# Design review: a nanobody against ribonuclease P protein

The target was the protein component of ribonuclease P from Gammaproteobacteria, possibly a single domain of it.

Target sequence: MSYKKRLPRHFYTSKNFRAFYLKEAVHPIKIAVPKRIFRTAVLRNKVKRRIKESLRVNGLAPCSGGFLFLIYESFLDLDYQETSIELIKAVKSHNQQQVTNNEH

Starting nanobody, numbered sequentially along the chain: QVKLEESGGGLVQAGGSLRLSCAASGRTDSIYGMGWFRQTPGKERELVAAIRLRSGSAHYADSVKGRFTISRDNAKSTVYLQMNSLKPEDTAVYYCAASRRDDVENYWGPGTQVTVSS

Here is the predicted structure of the unmutated complex.
Amino acid sequence: MSYKKRLPRHFYTSKNFRAFYLKEAVHPIKIAVPKRIFRTAVLRNKVKRRIKESLRVNGLAPCSGGFLFLIYESFLDLDYQETSIELIKAVKSHNQQQVTNNEH
Amino acid sequence: QVKLEESGGGLVQAGGSLRLSCAASGRTDSIYGMGWFRQTPGKERELVAAIRLRSGSAHYADSVKGRFTISRDNAKSTVYLQMNSLKPEDTAVYYCAASRRDDVENYWGPGTQVTVSS
Repeated sequence: MSYKKRLPRHFYTSKNFRAFYLKEAVHPIKIAVPKRIFRTAVLRNKVKRRIKESLRVNGLAPCSGGFLFLIYESFLDLDYQETSIELIKAVKSHNQQQVTNNEH
Repeated sequence: QVKLEESGGGLVQAGGSLRLSCAASGRTDSIYGMGWFRQTPGKERELVAAIRLRSGSAHYADSVKGRFTISRDNAKSTVYLQMNSLKPEDTAVYYCAASRRDDVENYWGPGTQVTVSS
């Protein structure tokens, strides 16, 4: 397995989250919300729900494989619109990289 | 930490059916999704079907939509792949995969051969 021992290089990073593309993902979207930072299940589910809704509304799921979003504490400072803007930016940067790789 | 055991593979004529099973054991309490991948020689492993264990929501590769059905039995920590209207192109090793909430990497079964003769 090509990434059995470690994560691939992220395709996006900010103070709010880091994003990874996983070629062999079981589901298209995985959201890691660390319990040490997001201490209640209610809070973790709220964070997950906000991200999932933004990805769905904006059509940001990958065509194949999956995205892993690793969420940092400063994510809580974002409102929904700010969340969507940053997720769109992240996914567009991934898609741009894929288009460039395919146009050789 | 998680062990996956597949069964139900074998040889079948085109148009036939098979049912694959994958039982999970070990640290199964945080598995949120399970699915099936397949691989033919010389090609990358590809997703066939996956199911979210809590909701039962499923998704499928376009090549198997309408022919394959994934289902789960949460009491047994088991998922099933019902494969109908099998085609020679479905011939592959089928691997069960599980995704745990806190782990980046999938857990994989050893694989089971499915061979569809024309």

All structures and binding outcomes described here were computed predictions, not measurements.

## 1. Tyr32 to Asp and Glu105 to Asp

Binder Tyr32, in CDR1, lay against target His27 and Lys30, while Glu105, in CDR3, hydrogen-bonded to the backbone of target Lys5. Changing both to Asp rendered the binder more potent in the prediction, and this mutant became the parent sequence. Asp32 hydrogen-bonded to His27 and Asp105 rested against Lys5, although binder Ile51 lost its backbone hydrogen bond to His27. The new polar contact may have helped, but the pairing obscured each substitution's share.

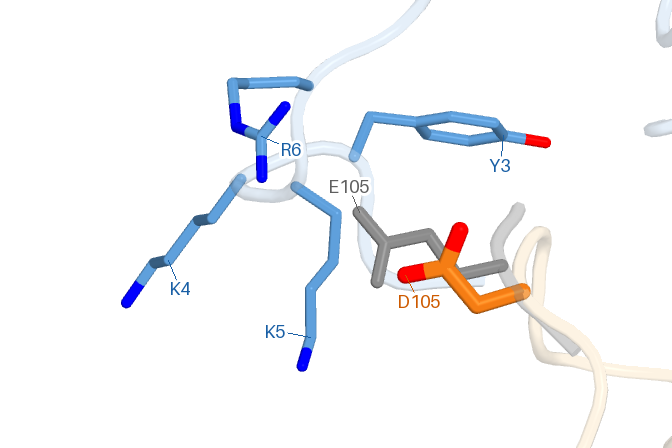
Glu105 to Asp near target Tyr3 through Arg6, with the old side chain gray, the new one orange and target residues blue. Here and below, any dashes link polar atoms that lie close in one sampled model; the description keeps to bonds found in a majority of the models.

## 2. Arg101 to Lys

Binder Arg101, in CDR3, only grazed target Met1 and Lys30. Substituting Lys made no appreciable difference to predicted complex formation, and the parent sequence stayed. Lys101 brushed Lys30, so the exchange probably just preserved a peripheral positive charge.

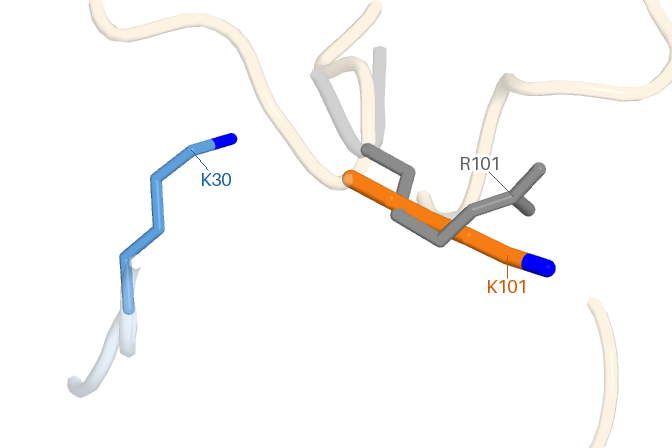
Arg101 to Lys, with target Lys30.

## 3. Asp105 to Tyr and Asn106 to Lys

In CDR3, Asp105 contacted target Lys5, and Asn106 hydrogen-bonded to the backbone of target Glu24. The binder was modified with Tyr and Lys, respectively, and its predicted affinity fell sharply. Neither new residue could be placed reliably, so no contacts explained the rejection of this mutant.

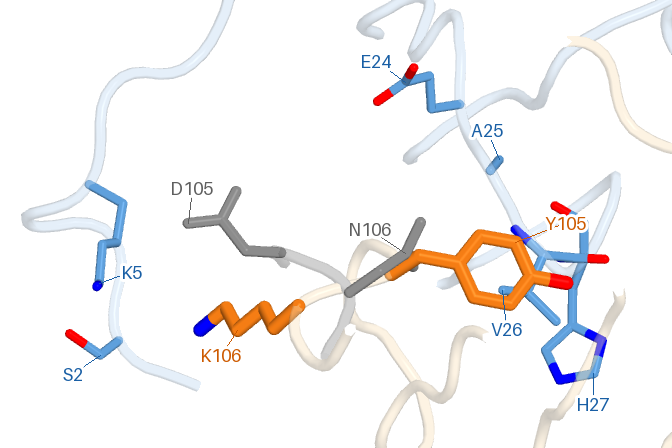
Asp105 to Tyr and Asn106 to Lys, overlaid on the parent pose near target Lys5 and Glu24.

## 4. Val104 to Ile

Binder Val104, in CDR3, nestled against target Tyr3, Leu7 and Leu68. The Ile mutant, set against the parent sequence, was predicted to be an equivalent binder and was not kept. Ile104 met the same residues, suggesting that this hydrophobic patch accepted an extra carbon without rewarding it.

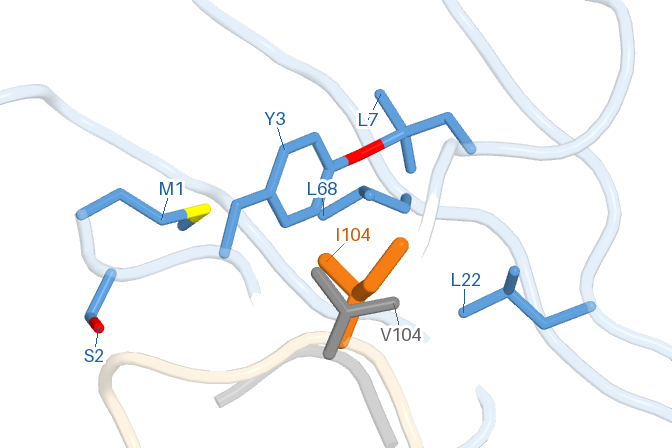
Val104 to Ile among target Tyr3, Leu7, Leu22 and Leu68.

## 5. Asp102 to Ala

Binder Asp102, in CDR3, skimmed target Met1 and Ser2. Substituting Ala basically left predicted binding as it was, so Asp stayed. Ala102 only brushed Met1, and the carboxylate apparently contributed little.

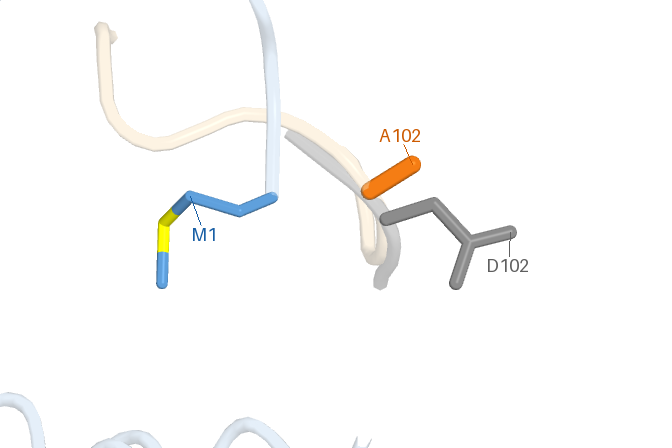
Asp102 to Ala, with target Met1.

## 6. Asp32 to Tyr and Arg100 to Phe

Binder Asp32 hydrogen-bonded to target His27, and Arg100, in CDR3, made a backbone hydrogen bond to target Lys30. Introducing Tyr32 and Phe100 rendered the modelled binder less potent, and both were dropped. Phe100 kept the backbone bond, while Tyr32 merely leaned on His27. Losing the His27 bond was a plausible cause, though Phe100 could have contributed.

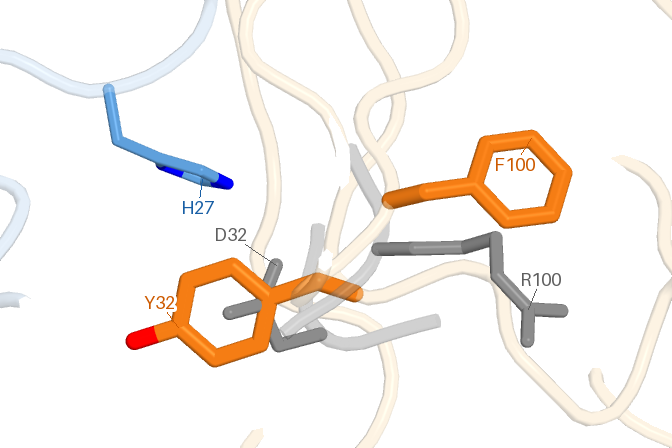
Asp32 to Tyr and Arg100 to Phe, with target His27.

## 7. Ser99 to Ala

Binder Ser99, in CDR3, touched target Val26 and hydrogen-bonded to target Lys30. The consequence of substituting Ala was a gain in predicted binding, and the mutant became the parent sequence. Ala99 retained the Val26 contact without the hydrogen bond. A small nonpolar side chain probably suited the valine better than a hydroxyl, which is costly to remove from water.

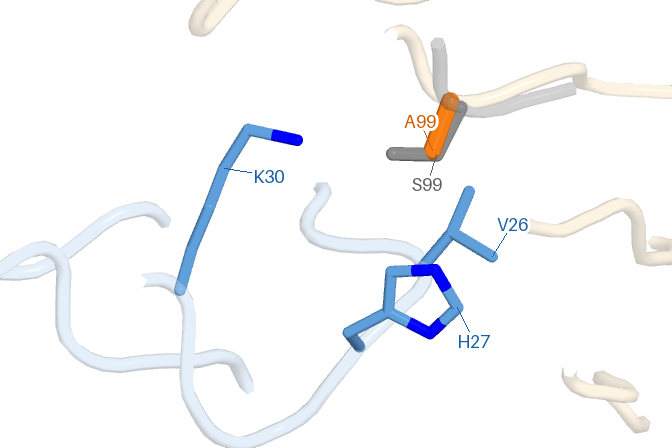
Ser99 to Ala near target Val26, His27 and Lys30.

## 8. Asp32 to Leu

The binder was modified by placing Leu at Asp32, the hydrogen-bond partner of target His27. Its predicted affinity fell, and Asp was retained. Leu32 touched His27, but its side chain could not hydrogen-bond. Binder Arg52 gained contact with target Pro28, while binder Arg45, Ala99 and Val104 lost packing against target Glu24, Val26 and Leu68, respectively, suggesting a wider loosening.

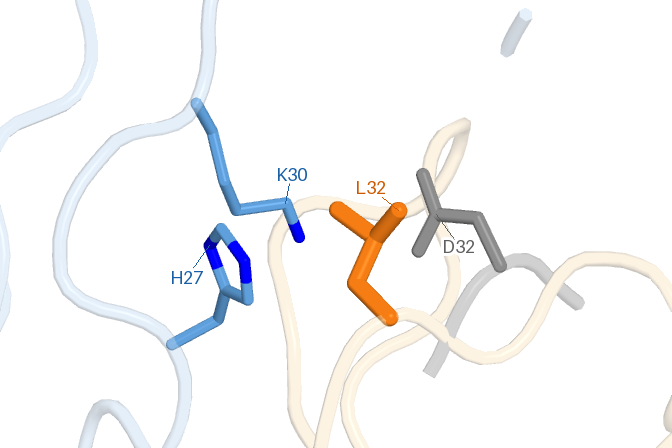
Asp32 to Leu beside target His27 and Lys30.

## 9. Asp32 to Tyr

Binder Asp32, hydrogen-bonded to target His27, was returned to Tyr on its own. Set against the parent sequence, this mutant was a weaker predicted binder and was discarded. Tyr32 lay against target His27 and Lys30, and binder His59 also met His27. Since both Leu and Tyr fell short, Asp's hydrogen bond or negative charge probably mattered more than bulk.

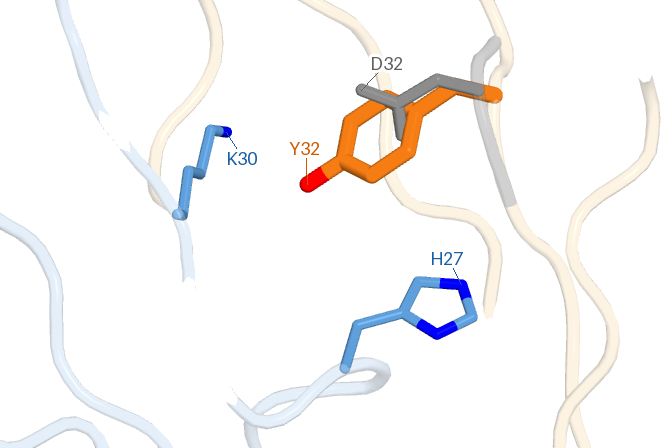
Asp32 to Tyr beside target His27 and Lys30.

## 10. Asp102 to Asn

Binder Asp102 had only a glancing contact with target Met1. Substituting Asn left computed binding essentially unchanged, and the parent sequence stood. Asn102 grazed target Met1, Ser2 and Tyr3. As with Ala, the charge here appeared dispensable.

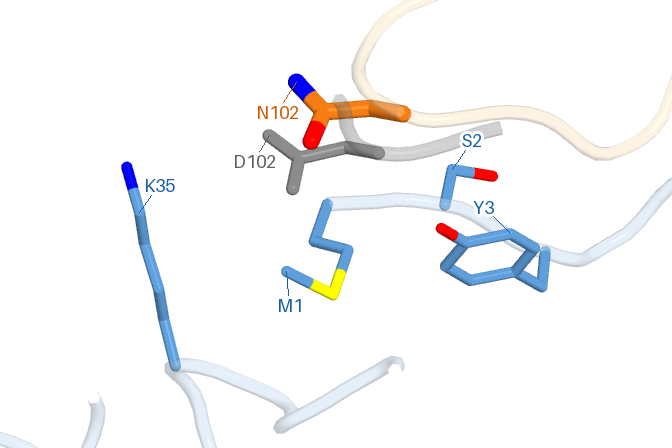
Asp102 to Asn, with target Met1, Ser2, Tyr3 and Lys35.

## 11. His59 to Met

Binder His59, in CDR2, hydrogen-bonded to the backbone of target Val26. Substituting Met rendered the binder less potent in the prediction, so His remained. Met59 rested on target Pro28, and binder Phe37 lost contact with Val26. The nonpolar contact apparently could not make up for these losses.

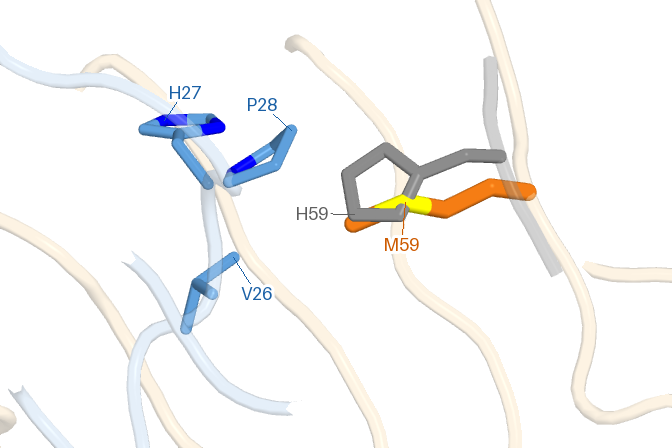
His59 to Met near target Val26, His27 and Pro28.

## 12. Arg52 to Asn

Binder Arg52, in CDR2, lay against target His27. Replacing it with Asn brought a gain in predicted complex formation, and the substitution was carried forward. Asn52 kept the His27 contact, binder Asp32 added packing against His27, and binder His59 reached target Pro28. Binder Phe37 and Val104 lost contact with target Val26 and Leu68, respectively. Arg52 had been close to the target's Lys52 in the starting design, so reduced charge repulsion may have helped, along with a closer fit.

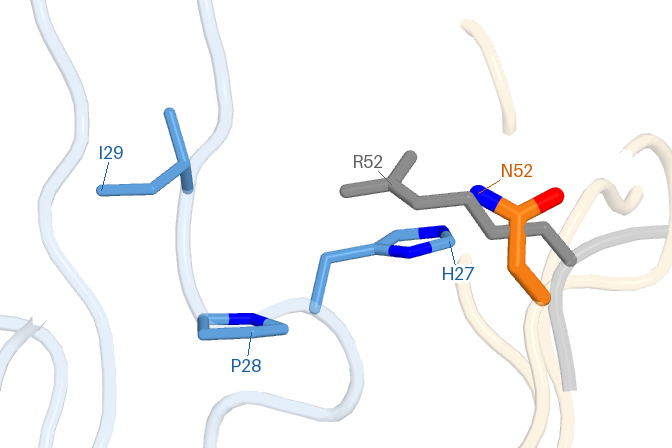
Arg52 to Asn near target His27, Pro28 and Ile29.

## 13. Ala50 to Glu

Binder Ala50, in CDR2, sat against target Val26. With Glu in its place, predicted affinity fell steeply, and the mutant was rejected. Glu50 still touched Val26, as binder Phe37 now did, but binder His59 lost its hold on Val26 and Pro28, and binder Ala99 parted from Val26. A larger, charged group was probably a poor neighbor for this hydrophobic residue.

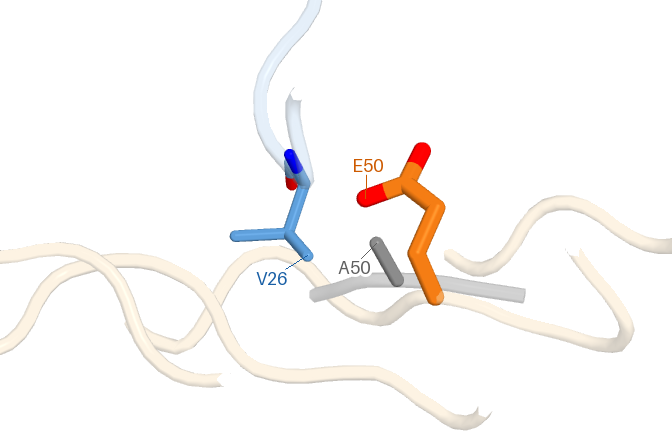
Ala50 to Glu beside target Val26.

## 14. Gly33 to Ile and Arg101 to Leu

Binder Gly33, in CDR1, lightly touched target Val26 and His27, while binder Arg101 grazed target Lys30. The Ile33 and Leu101 mutant was predicted to bind far more weakly than the parent sequence, which was kept. Ile33 pressed on Val26 and His27, and Leu101 remained peripheral. Binder Phe37 gained packing against Val26, but binder Ala50 lost it, and binder Asp32 and Asn52 lost theirs against His27. Crowding at position 33 was plausible, though not tested alone.

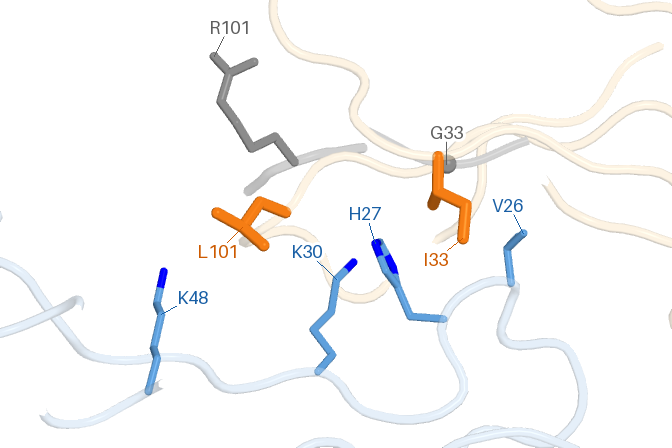
Gly33 to Ile and Arg101 to Leu, with target Val26, His27, Lys30 and Lys48.

## 15. Ala50 to Ile and Asp105 to Ser

Binder Ala50 contacted target Val26, while Asp105 by now had no consistent target partner. Substituting Ile and Ser, respectively, reduced predicted binding, and neither was kept. Ile50 reached target Val26 and Pro28, and Ser105 stayed unengaged. Binder Val104 regained target Leu68, but binder Asn52 lost target His27, and binder His59 lost Val26 and Pro28. Ile50 may have displaced its neighbors, although the loss of charge at 105 could also have mattered.

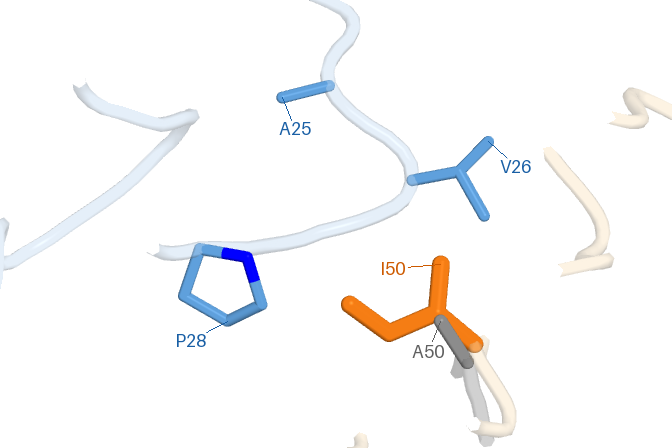
Ala50 to Ile near target Ala25, Val26 and Pro28.

## 16. Gly35 to Gln and His59 to Ile

Binder Gly35, in CDR1, skimmed target Val26, while binder His59 bonded to that residue's backbone and touched target Pro28. Introducing Gln35 and Ile59 rendered the modelled binder far less potent, and the parent sequence stayed. Neither residue had a dependable modelled position, so crowding and loss of the hydrogen bond remained conjectures.

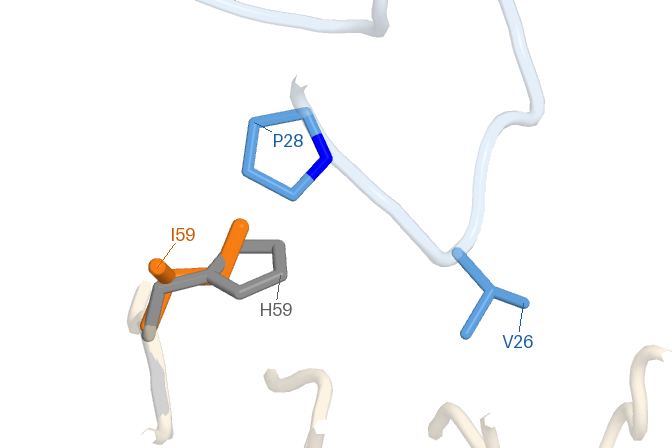
His59 to Ile, overlaid on the parent pose near target Val26 and Pro28.

## 17. Gly33 to Asn and Arg100 to Thr

Binder Gly33 grazed target Val26 and His27, and binder Arg100 made a backbone hydrogen bond to target Lys30. The consequence of Asn33 and Thr100 was a large loss in predicted binding, and both were dropped. Thr100 kept the backbone bond, Asn33 pressed on Val26 and His27, and binder Phe37 met Val26. Binder Asp32 and Asn52, however, both lost His27. This again suggested, without isolating it, a lack of room at position 33.

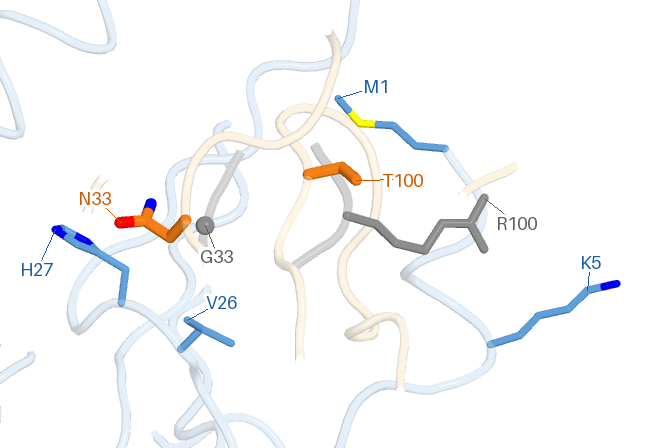
Gly33 to Asn and Arg100 to Thr, with target Met1, Lys5, Val26 and His27.

## 18. Ala99 to Tyr

Binder Ala99 rested against target Val26. When it was changed to Tyr, predicted affinity fell sharply, and Ala was retained. Tyr99 could not be positioned with confidence, but the ring was plausibly too large for a site that had accommodated Ser and Ala.

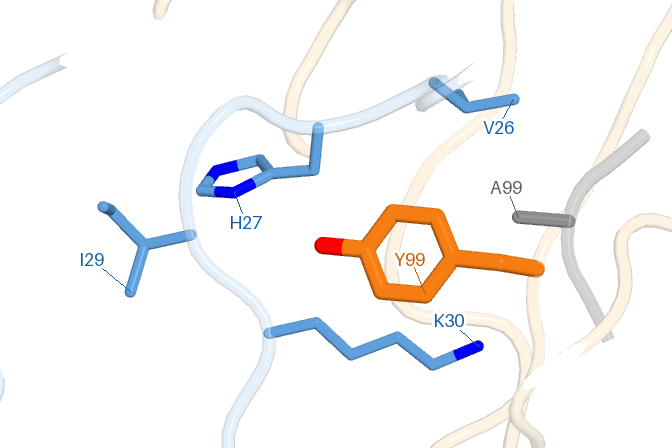
Ala99 to Tyr, overlaid on the parent pose near target Val26, His27, Ile29 and Lys30.

## Final design

The best design was mutant 12: QVKLEESGGGLVQAGGSLRLSCAASGRTDSIDGMGWFRQTPGKERELVAAINLRSGSAHYADSVKGRFTISRDNAKSTVYLQMNSLKPEDTAVYYCAAARRDDVDNYWGPGTQVTVSS

It carried Tyr32 to Asp, Arg52 to Asn, Ser99 to Ala and Glu105 to Asp. Its predicted binding was far better than that of the starting nanobody, and its interface was modelled with moderate confidence.

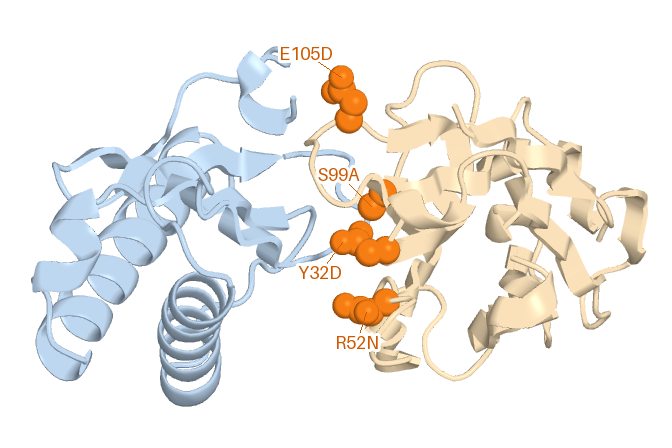
The final complex, with the target pale blue, the binder pale orange and side chains that differ from the start as orange spheres.

## What this target wants from a binder

The predictions favored a close fit around the target loop from Lys23 to Pro28. Target Val26 was best served by small nonpolar side chains at binder Ala50 and Ala99, with binder His59 bonding to its backbone. Target His27 was best matched by compact polar partners, binder Asp32 and Asn52.

Around this core, framework Glu44 and Arg45 formed salt bridges with target Lys23 and Glu24, respectively, and framework Phe37 and Trp108 lay against Glu24; none was varied. In CDR3, Asn106 bonded to the Glu24 backbone, Arg100 and Asp103 made backbone hydrogen bonds to target Lys30, and Val104 covered target Leu7 and Leu22. Lys at binder position 101, Ala or Asn at 102, and Ile at 104 were tolerated without predicted gain.

The predictions disfavored Leu or Tyr at binder position 32, Glu at 50, Arg at 52, Met at 59 and Tyr at 99. They also argued against enlarging binder Gly33 or Gly35, although that evidence came only from paired substitutions.